Side-chain replacements in an antibody Fv against an Fe-S metabolism associated domain protein

The starting design is an antibody Fv, modelled against a mostly helical surface of an Fe-S metabolism associated domain protein from Micavibrio aeruginosavorus.

Target: MSETTLDDLIGSFSLFDDWEDKYRYIIDLGRRVPVMDPALKVDEHFVKGCTSKVWMIAGWRDGRFHFEADSDAQIIRGLIYILMLAYEGKDRAGVESVDIQQIFSDLELDQHLSPNRRNGFFAMVEKIMALARLGDA

Starting design: VH: QVQLQQSAAELARPGASVKMSCKASGYSFEIYFMHWIKQRPGQGLEWIGYIFSYYDDTEYNQKFRDKTTLTADKSSSTAYMQLSSLTSEDSAVYYCARLDPLSGDIDYWGQGTLVTVSA VL: QAVVTQESALTTSPGETVTLTCRSSTGAIGNGGDANWVQEKPDHLFTGLIGGTSNRLPGVPARFSGSLIGDKAALTITGAQTEDEAIYFCALISDNRAVFGGGTKLTVL

Every structure and every effect on binding here is computed, not measured. Numbering runs sequentially along each chain.

In heavy-chain CDR-H1, Ser28, Glu30 and Ile31 meet a patch formed by target Glu20, Tyr23 and Arg24. Heavy-chain Tyr54 and Tyr55 of CDR-H2 lie further along that helix, around target Ile27, while CDR-H3 reaches target Trp19, Tyr23, Ile75 and Arg117. Light-chain Asp95 of CDR-L3 contacts target Lys53 and Asp72. Each candidate is made from, and compared with, the best design so far, called the template.

Q: Heavy-chain Ile31 rests against target Glu20, Tyr23 and Arg24, and heavy-chain Ser103 grazes target Ser114. Do Ile31Thr and Ser103Thr together leave binding intact?

A: No, they are predicted to impair it severely. No reliable pose emerges. Threonine may offer too little nonpolar surface at position 31, but the two effects cannot be separated.

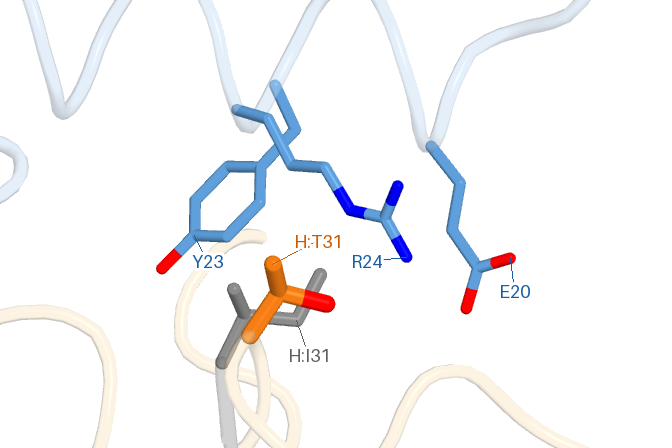
Heavy-chain Ile31Thr, with the old side chain in gray, the new one in orange, and target Glu20, Tyr23 and Arg24 in blue. The close-ups each come from a single predicted structure, whose polar contacts are dashed; only those that persist from model to model count as bonds in the text.

Q: Heavy-chain Tyr54 touches target Ile27 and hydrogen-bonds to target Asp28, while light-chain Asp34 in CDR-L1 brushes target Asn116. Does a candidate with Tyr54Trp and Asp34Ser bind more tightly than the template?

A: No; predicted binding is weaker. Its placement is uncertain, so loss of the tyrosine hydroxyl is only one possible cause.

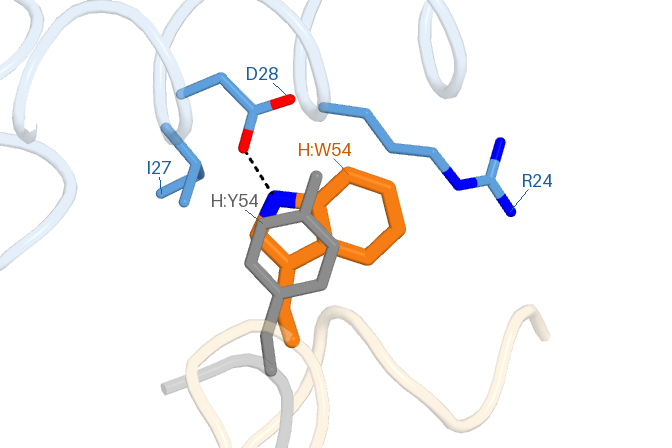
Heavy-chain Tyr54Trp beside target Arg24, Ile27 and Asp28.

Q: Light-chain Ser94 in CDR-L3 just reaches target Thr51. Claim: the Ser94His candidate and the template bind about equally. True or false?

A: False; the candidate is predicted to bind worse. A ring may crowd this target loop, though there is no trustworthy pose to show it.

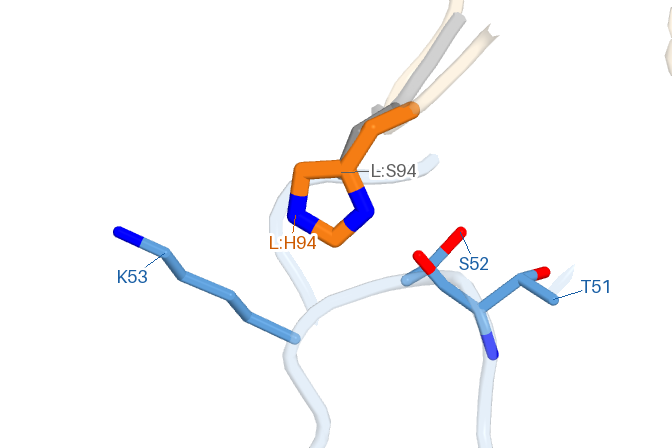
Light-chain Ser94His beside target Thr51, Ser52 and Lys53.

Q: Heavy-chain Glu30 forms a salt bridge with target Arg24, and light-chain Gly32 in CDR-L1 has no lasting contact. Should a candidate with Glu30Asp and Gly32Val bind worse than the template?

A: No, it is predicted to bind better, and it becomes the template. Heavy-chain Asp30 keeps the salt bridge, and light-chain Val32 skims target Thr51. Light-chain Asp34 now hydrogen-bonds to that threonine, and heavy-chain Phe52 meets target Ile27. Either the shorter acid or a stiffer light-chain loop might account for the gain.

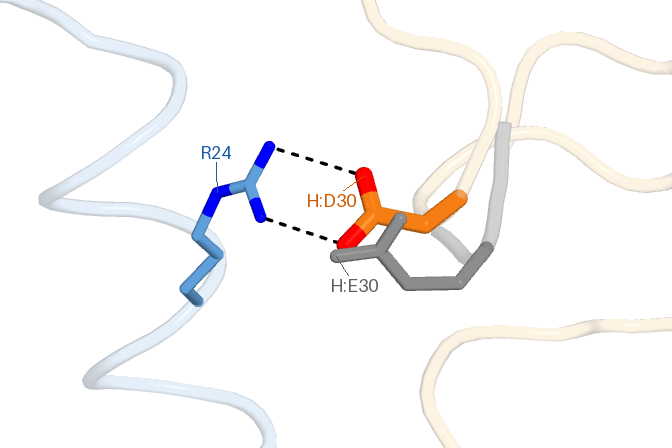
Heavy-chain Glu30Asp beside target Arg24.

Q: Heavy-chain Ile31 lies against target Glu20, Tyr23 and Arg24. Heavy-chain Leu102 presses on target Trp19 and Tyr23, and its backbone hydrogen-bonds to target Arg117. Is Ile31His with Leu102Gln a gain or a loss?

A: Seemingly a large loss, as computed. The complex cannot be modelled with confidence. Both replacements put polar groups where hydrocarbon met aromatic rings, so either could be responsible.

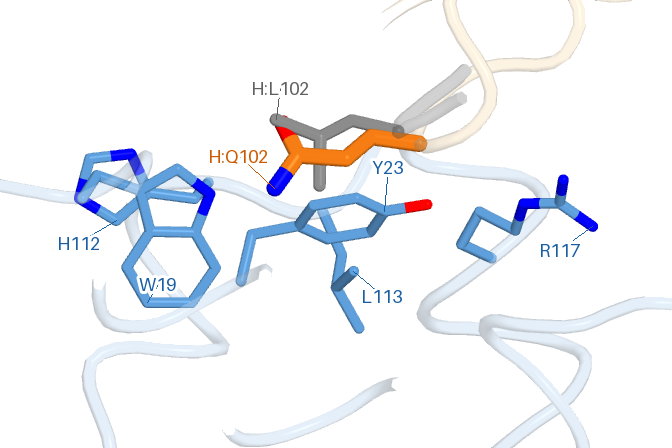
Heavy-chain Leu102Gln, laid onto the earlier design's pose, with target Trp19, Tyr23, His112, Leu113 and Arg117.

Q: Heavy-chain Tyr55 hydrogen-bonds to the backbone of target Ile27 and leans on target Arg31 and Gln74. Heavy-chain Ile31 covers target Glu20, Tyr23 and Arg24. Do Tyr55Arg and Ile31Leu leave binding intact?

A: No, they impair predicted binding. The leucine keeps the isoleucine's partners. The arginine touches all three of the tyrosine's partners, but loses the hydrogen bond and brings positive charge near target Arg31. Repulsion is a plausible contributor.

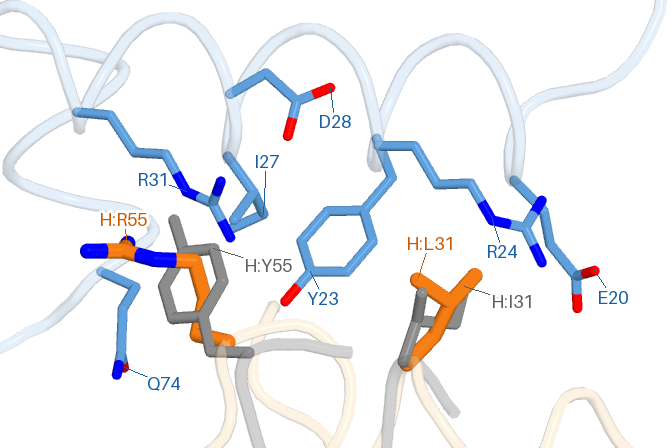
Heavy-chain Tyr55Arg and Ile31Leu with target Glu20, Tyr23, Arg24, Ile27, Arg31 and Gln74.

Q: Heavy-chain Tyr55 contacts target Ile27, Arg31 and Gln74. Does a candidate with Tyr55Lys alone bind more tightly than the template?

A: No; modelled binding is weaker. The lysine touches target Ile27 and Gln74 but lacks the backbone hydrogen bond and sits near target Arg31. This single replacement supports the inference that a positive side chain is a poor substitute for tyrosine here.

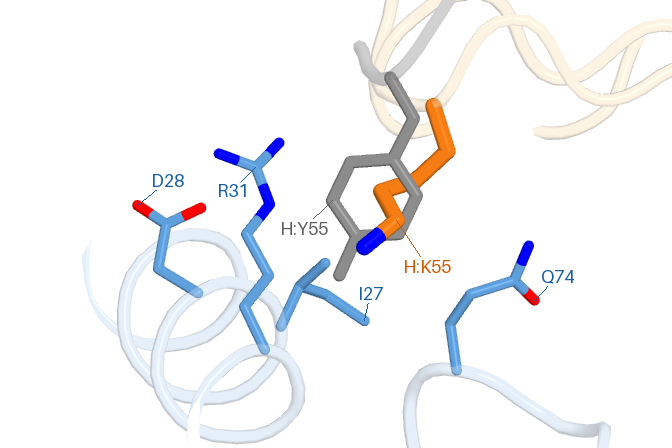
Heavy-chain Tyr55Lys beside target Ile27, Asp28, Arg31 and Gln74.

Q: In CDR-H1, heavy-chain Ser28 hydrogen-bonds to target Glu20, and heavy-chain Phe33 rests on target Gln74. Claim: a candidate with Ser28Arg and Phe33Thr binds about as well as the template. True or false?

A: False; it is expected to bind worse. The arginine forms salt bridges with target Asp18, Glu20 and Asp21, but also approaches the like charge of target Arg24. The threonine makes no stable contact, and light-chain hydrogen bonds to target Thr51 and Lys53 disappear. The new salt bridges apparently do not repay these costs.

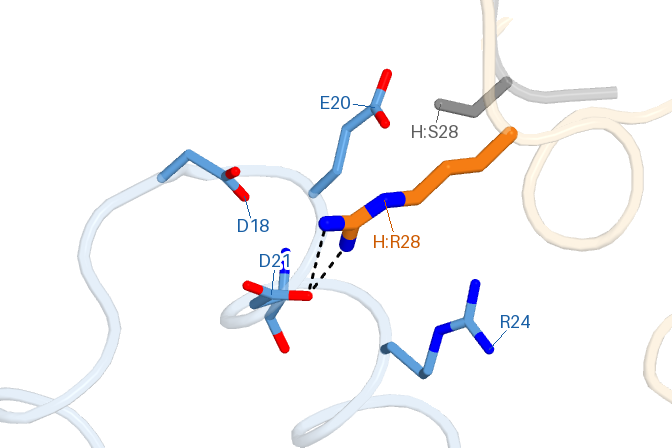
Heavy-chain Ser28Arg beside target Asp18, Glu20, Asp21 and Arg24.

Q: Heavy-chain Ile31 sits on target Glu20, Tyr23 and Arg24. Should the Ile31Trp candidate bind worse than the template?

A: Yes, far worse by prediction. No convincing pose is found. Tryptophan is probably too bulky for a site so close to the target helix.

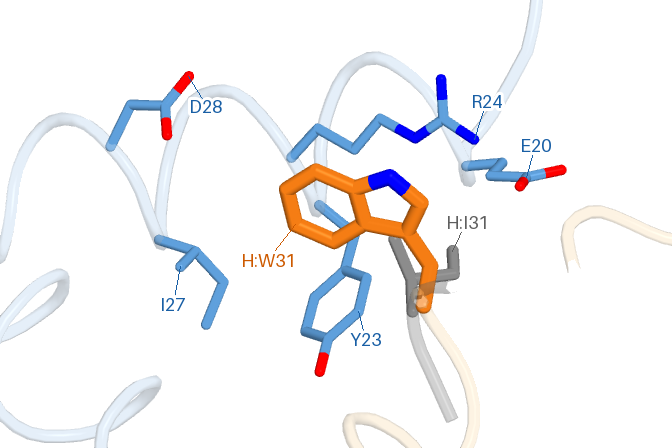
Heavy-chain Ile31Trp beside target Glu20, Tyr23, Arg24, Ile27 and Asp28.

Q: Heavy-chain Leu102 contacts target Trp19, Tyr23 and Arg117. Light-chain Asp95 touches target Ser52 and the similarly charged Asp72, and hydrogen-bonds to the backbone of target Lys53. Is Leu102Tyr with Asp95Phe a gain or a loss?

A: Seemingly a large predicted loss. Without a dependable pose, crowding by the tyrosine and loss of the aspartate's hydrogen bond both remain guesses.

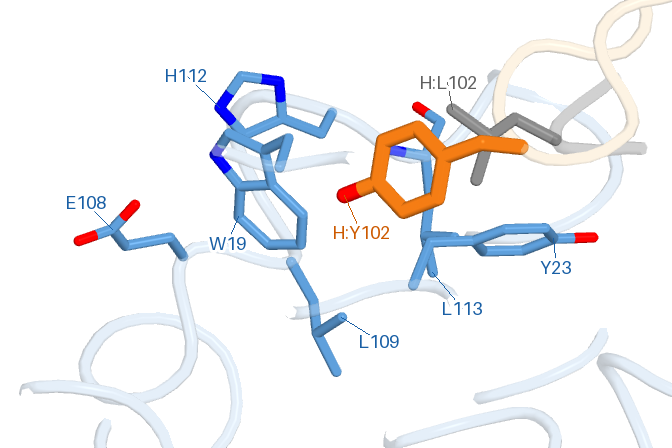
Heavy-chain Leu102Tyr among target Trp19, Tyr23, Glu108, Leu109, His112 and Leu113.

Q: Heavy-chain Asp30 forms a salt bridge with target Arg24. Does Asp30Ser leave binding intact?

A: No, it sharply impairs computed binding. The Fv has no clear placement. Serine is short and neutral, which suggests that the charge pair is an important anchor.

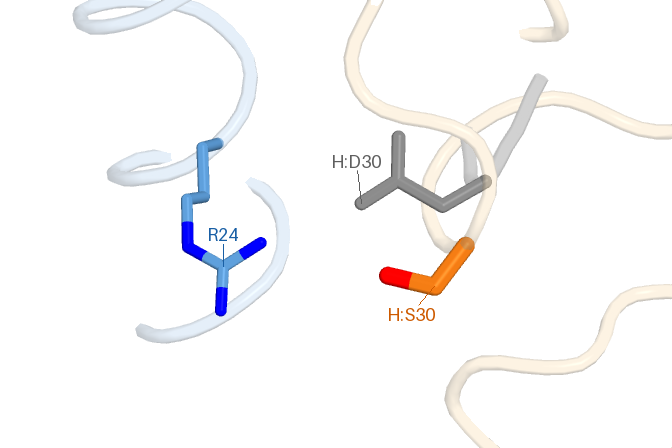
Heavy-chain Asp30Ser beside target Arg24.

Q: Heavy-chain Asp30 pairs with target Arg24, and heavy-chain Tyr50 in CDR-H2 lightly touches target Gln74. Does a candidate with Asp30Asn and Tyr50Asn bind more tightly than the template?

A: No; predicted binding is weaker. Heavy-chain Asn30 holds target Arg24 by a hydrogen bond, while heavy-chain Asn50 has no persistent contact. A neutral amide may only partly substitute for the acid, although the second replacement could also contribute.

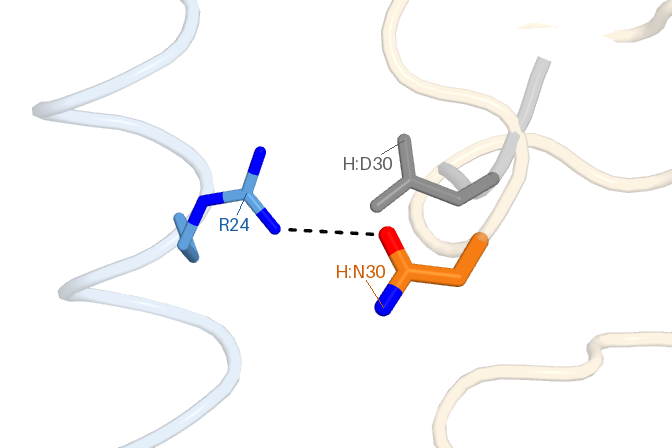
Heavy-chain Asp30Asn beside target Arg24.

Q: Heavy-chain Gly104 in CDR-H3 makes only faint contact with target Arg117. Claim: the Gly104Glu candidate and the template bind about equally. True or false?

A: False; the candidate is predicted to bind better and becomes the template. The glutamate forms a salt bridge with target Arg117 and a hydrogen bond to target Ser114, lying against both. Giving that arginine a charged partner likely outweighs contacts lost at target Gln74 and Thr51.

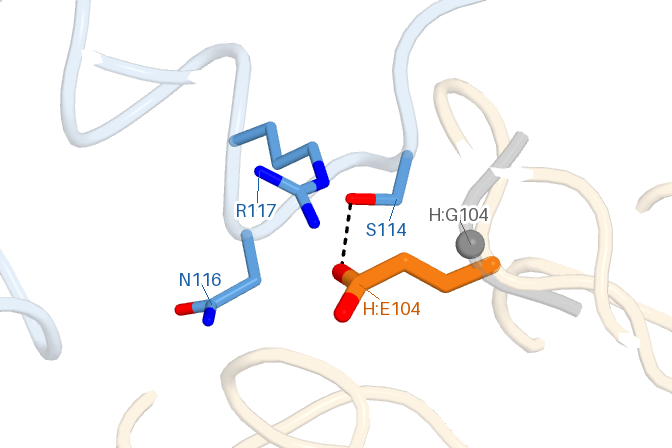
Heavy-chain Gly104Glu, with the old binder laid onto the new pose, beside target Ser114, Asn116 and Arg117.

Q: The backbone of heavy-chain Pro101 in CDR-H3 hydrogen-bonds to target Arg117. Should the Pro101Gly candidate bind worse than the template?

A: No, it is expected to bind better, and the replacement is kept. The glycine backbone bonds to both target Tyr23 and Arg117. Removing proline's ring frees an amide NH and may let the loop settle differently. Elsewhere, heavy-chain Ile31 gains a backbone hydrogen bond to target Tyr23, while heavy-chain Tyr55 loses its bond to target Ile27.

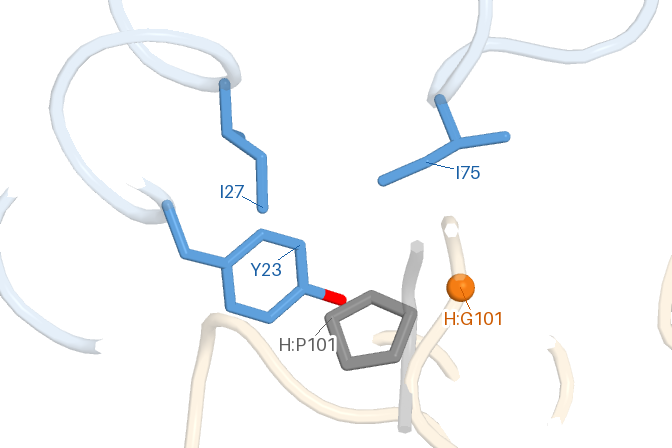
Heavy-chain Pro101Gly beside target Tyr23, Ile27 and Ile75.

Q: In CDR-H2, heavy-chain Phe52 lies on target Ile27 and Ile75, and heavy-chain Asp57 grazes target Gln74. Is Phe52Trp with Asp57Glu a gain or a loss?

A: Seemingly a gain in modelled binding, and both are carried forward. The tryptophan spans target Ile27, Gln74 and Ile75, while the glutamate remains peripheral. Heavy-chain Asp100 and Leu102 also pick up contacts with target Trp19. The broader ring may cover its patch better, but neither replacement is tested alone.

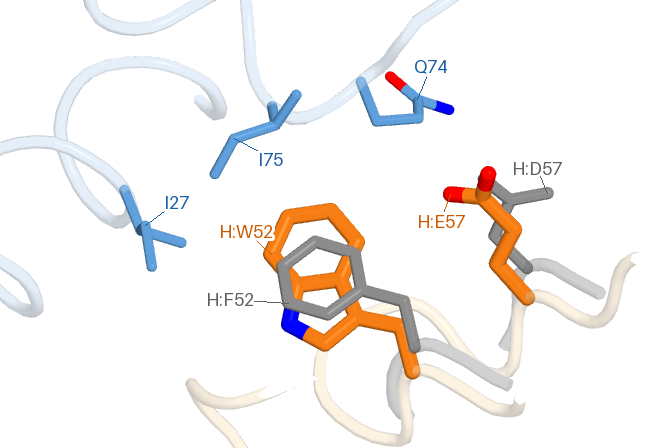
Heavy-chain Phe52Trp and Asp57Glu beside target Ile27, Gln74 and Ile75.

The best design overall combines heavy-chain Glu30Asp, Phe52Trp, Asp57Glu, Pro101Gly and Gly104Glu with light-chain Gly32Val. It is predicted to bind far better than the start, with a confidently modelled interface.

Final design: VH: QVQLQQSAAELARPGASVKMSCKASGYSFDIYFMHWIKQRPGQGLEWIGYIWSYYDETEYNQKFRDKTTLTADKSSSTAYMQLSSLTSEDSAVYYCARLDGLSEDIDYWGQGTLVTVSA VL: QAVVTQESALTTSPGETVTLTCRSSTGAIGNVGDANWVQEKPDHLFTGLIGGTSNRLPGVPARFSGSLIGDKAALTITGAQTEDEAIYFCALISDNRAVFGGGTKLTVL

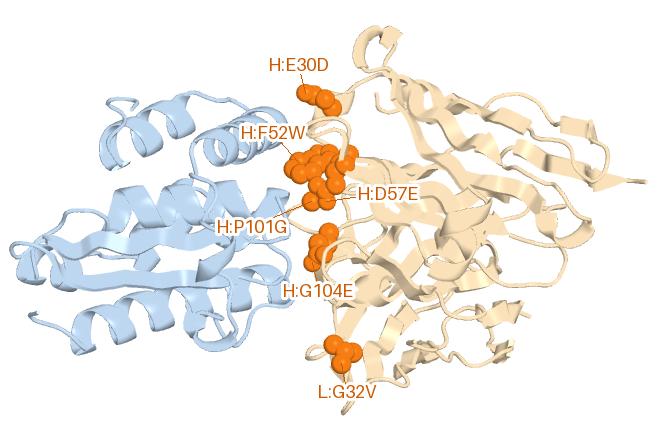
The whole final complex, with the target in pale blue, the binder in pale orange, and side chains that differ from the start as orange spheres.

For this target, the predictions favor a nonpolar center flanked by acids. Heavy-chain Asp30 and Glu104 pair with target Arg24 and Arg117. Between them, medium-sized aliphatic side chains at heavy-chain 31 and 102 meet target Tyr23, and glycine at heavy-chain 101 supplies backbone hydrogen bonds. Aromatic rings at heavy-chain 52, 54 and 55 cover the surface around target Ile27, Arg31, Gln74 and Ile75. Light-chain Asp34, Asp95 and Asn96 add polar contacts at target Asn116 and Arg117.

Single replacements argue against removing the acid at heavy-chain 30, adding a bulky ring at heavy-chain 31, placing positive charge at heavy-chain 55, or putting histidine at light-chain 94. Polar residues at heavy-chain 31 or 102 also look unfavorable in the predictions, though that evidence comes only from paired replacements.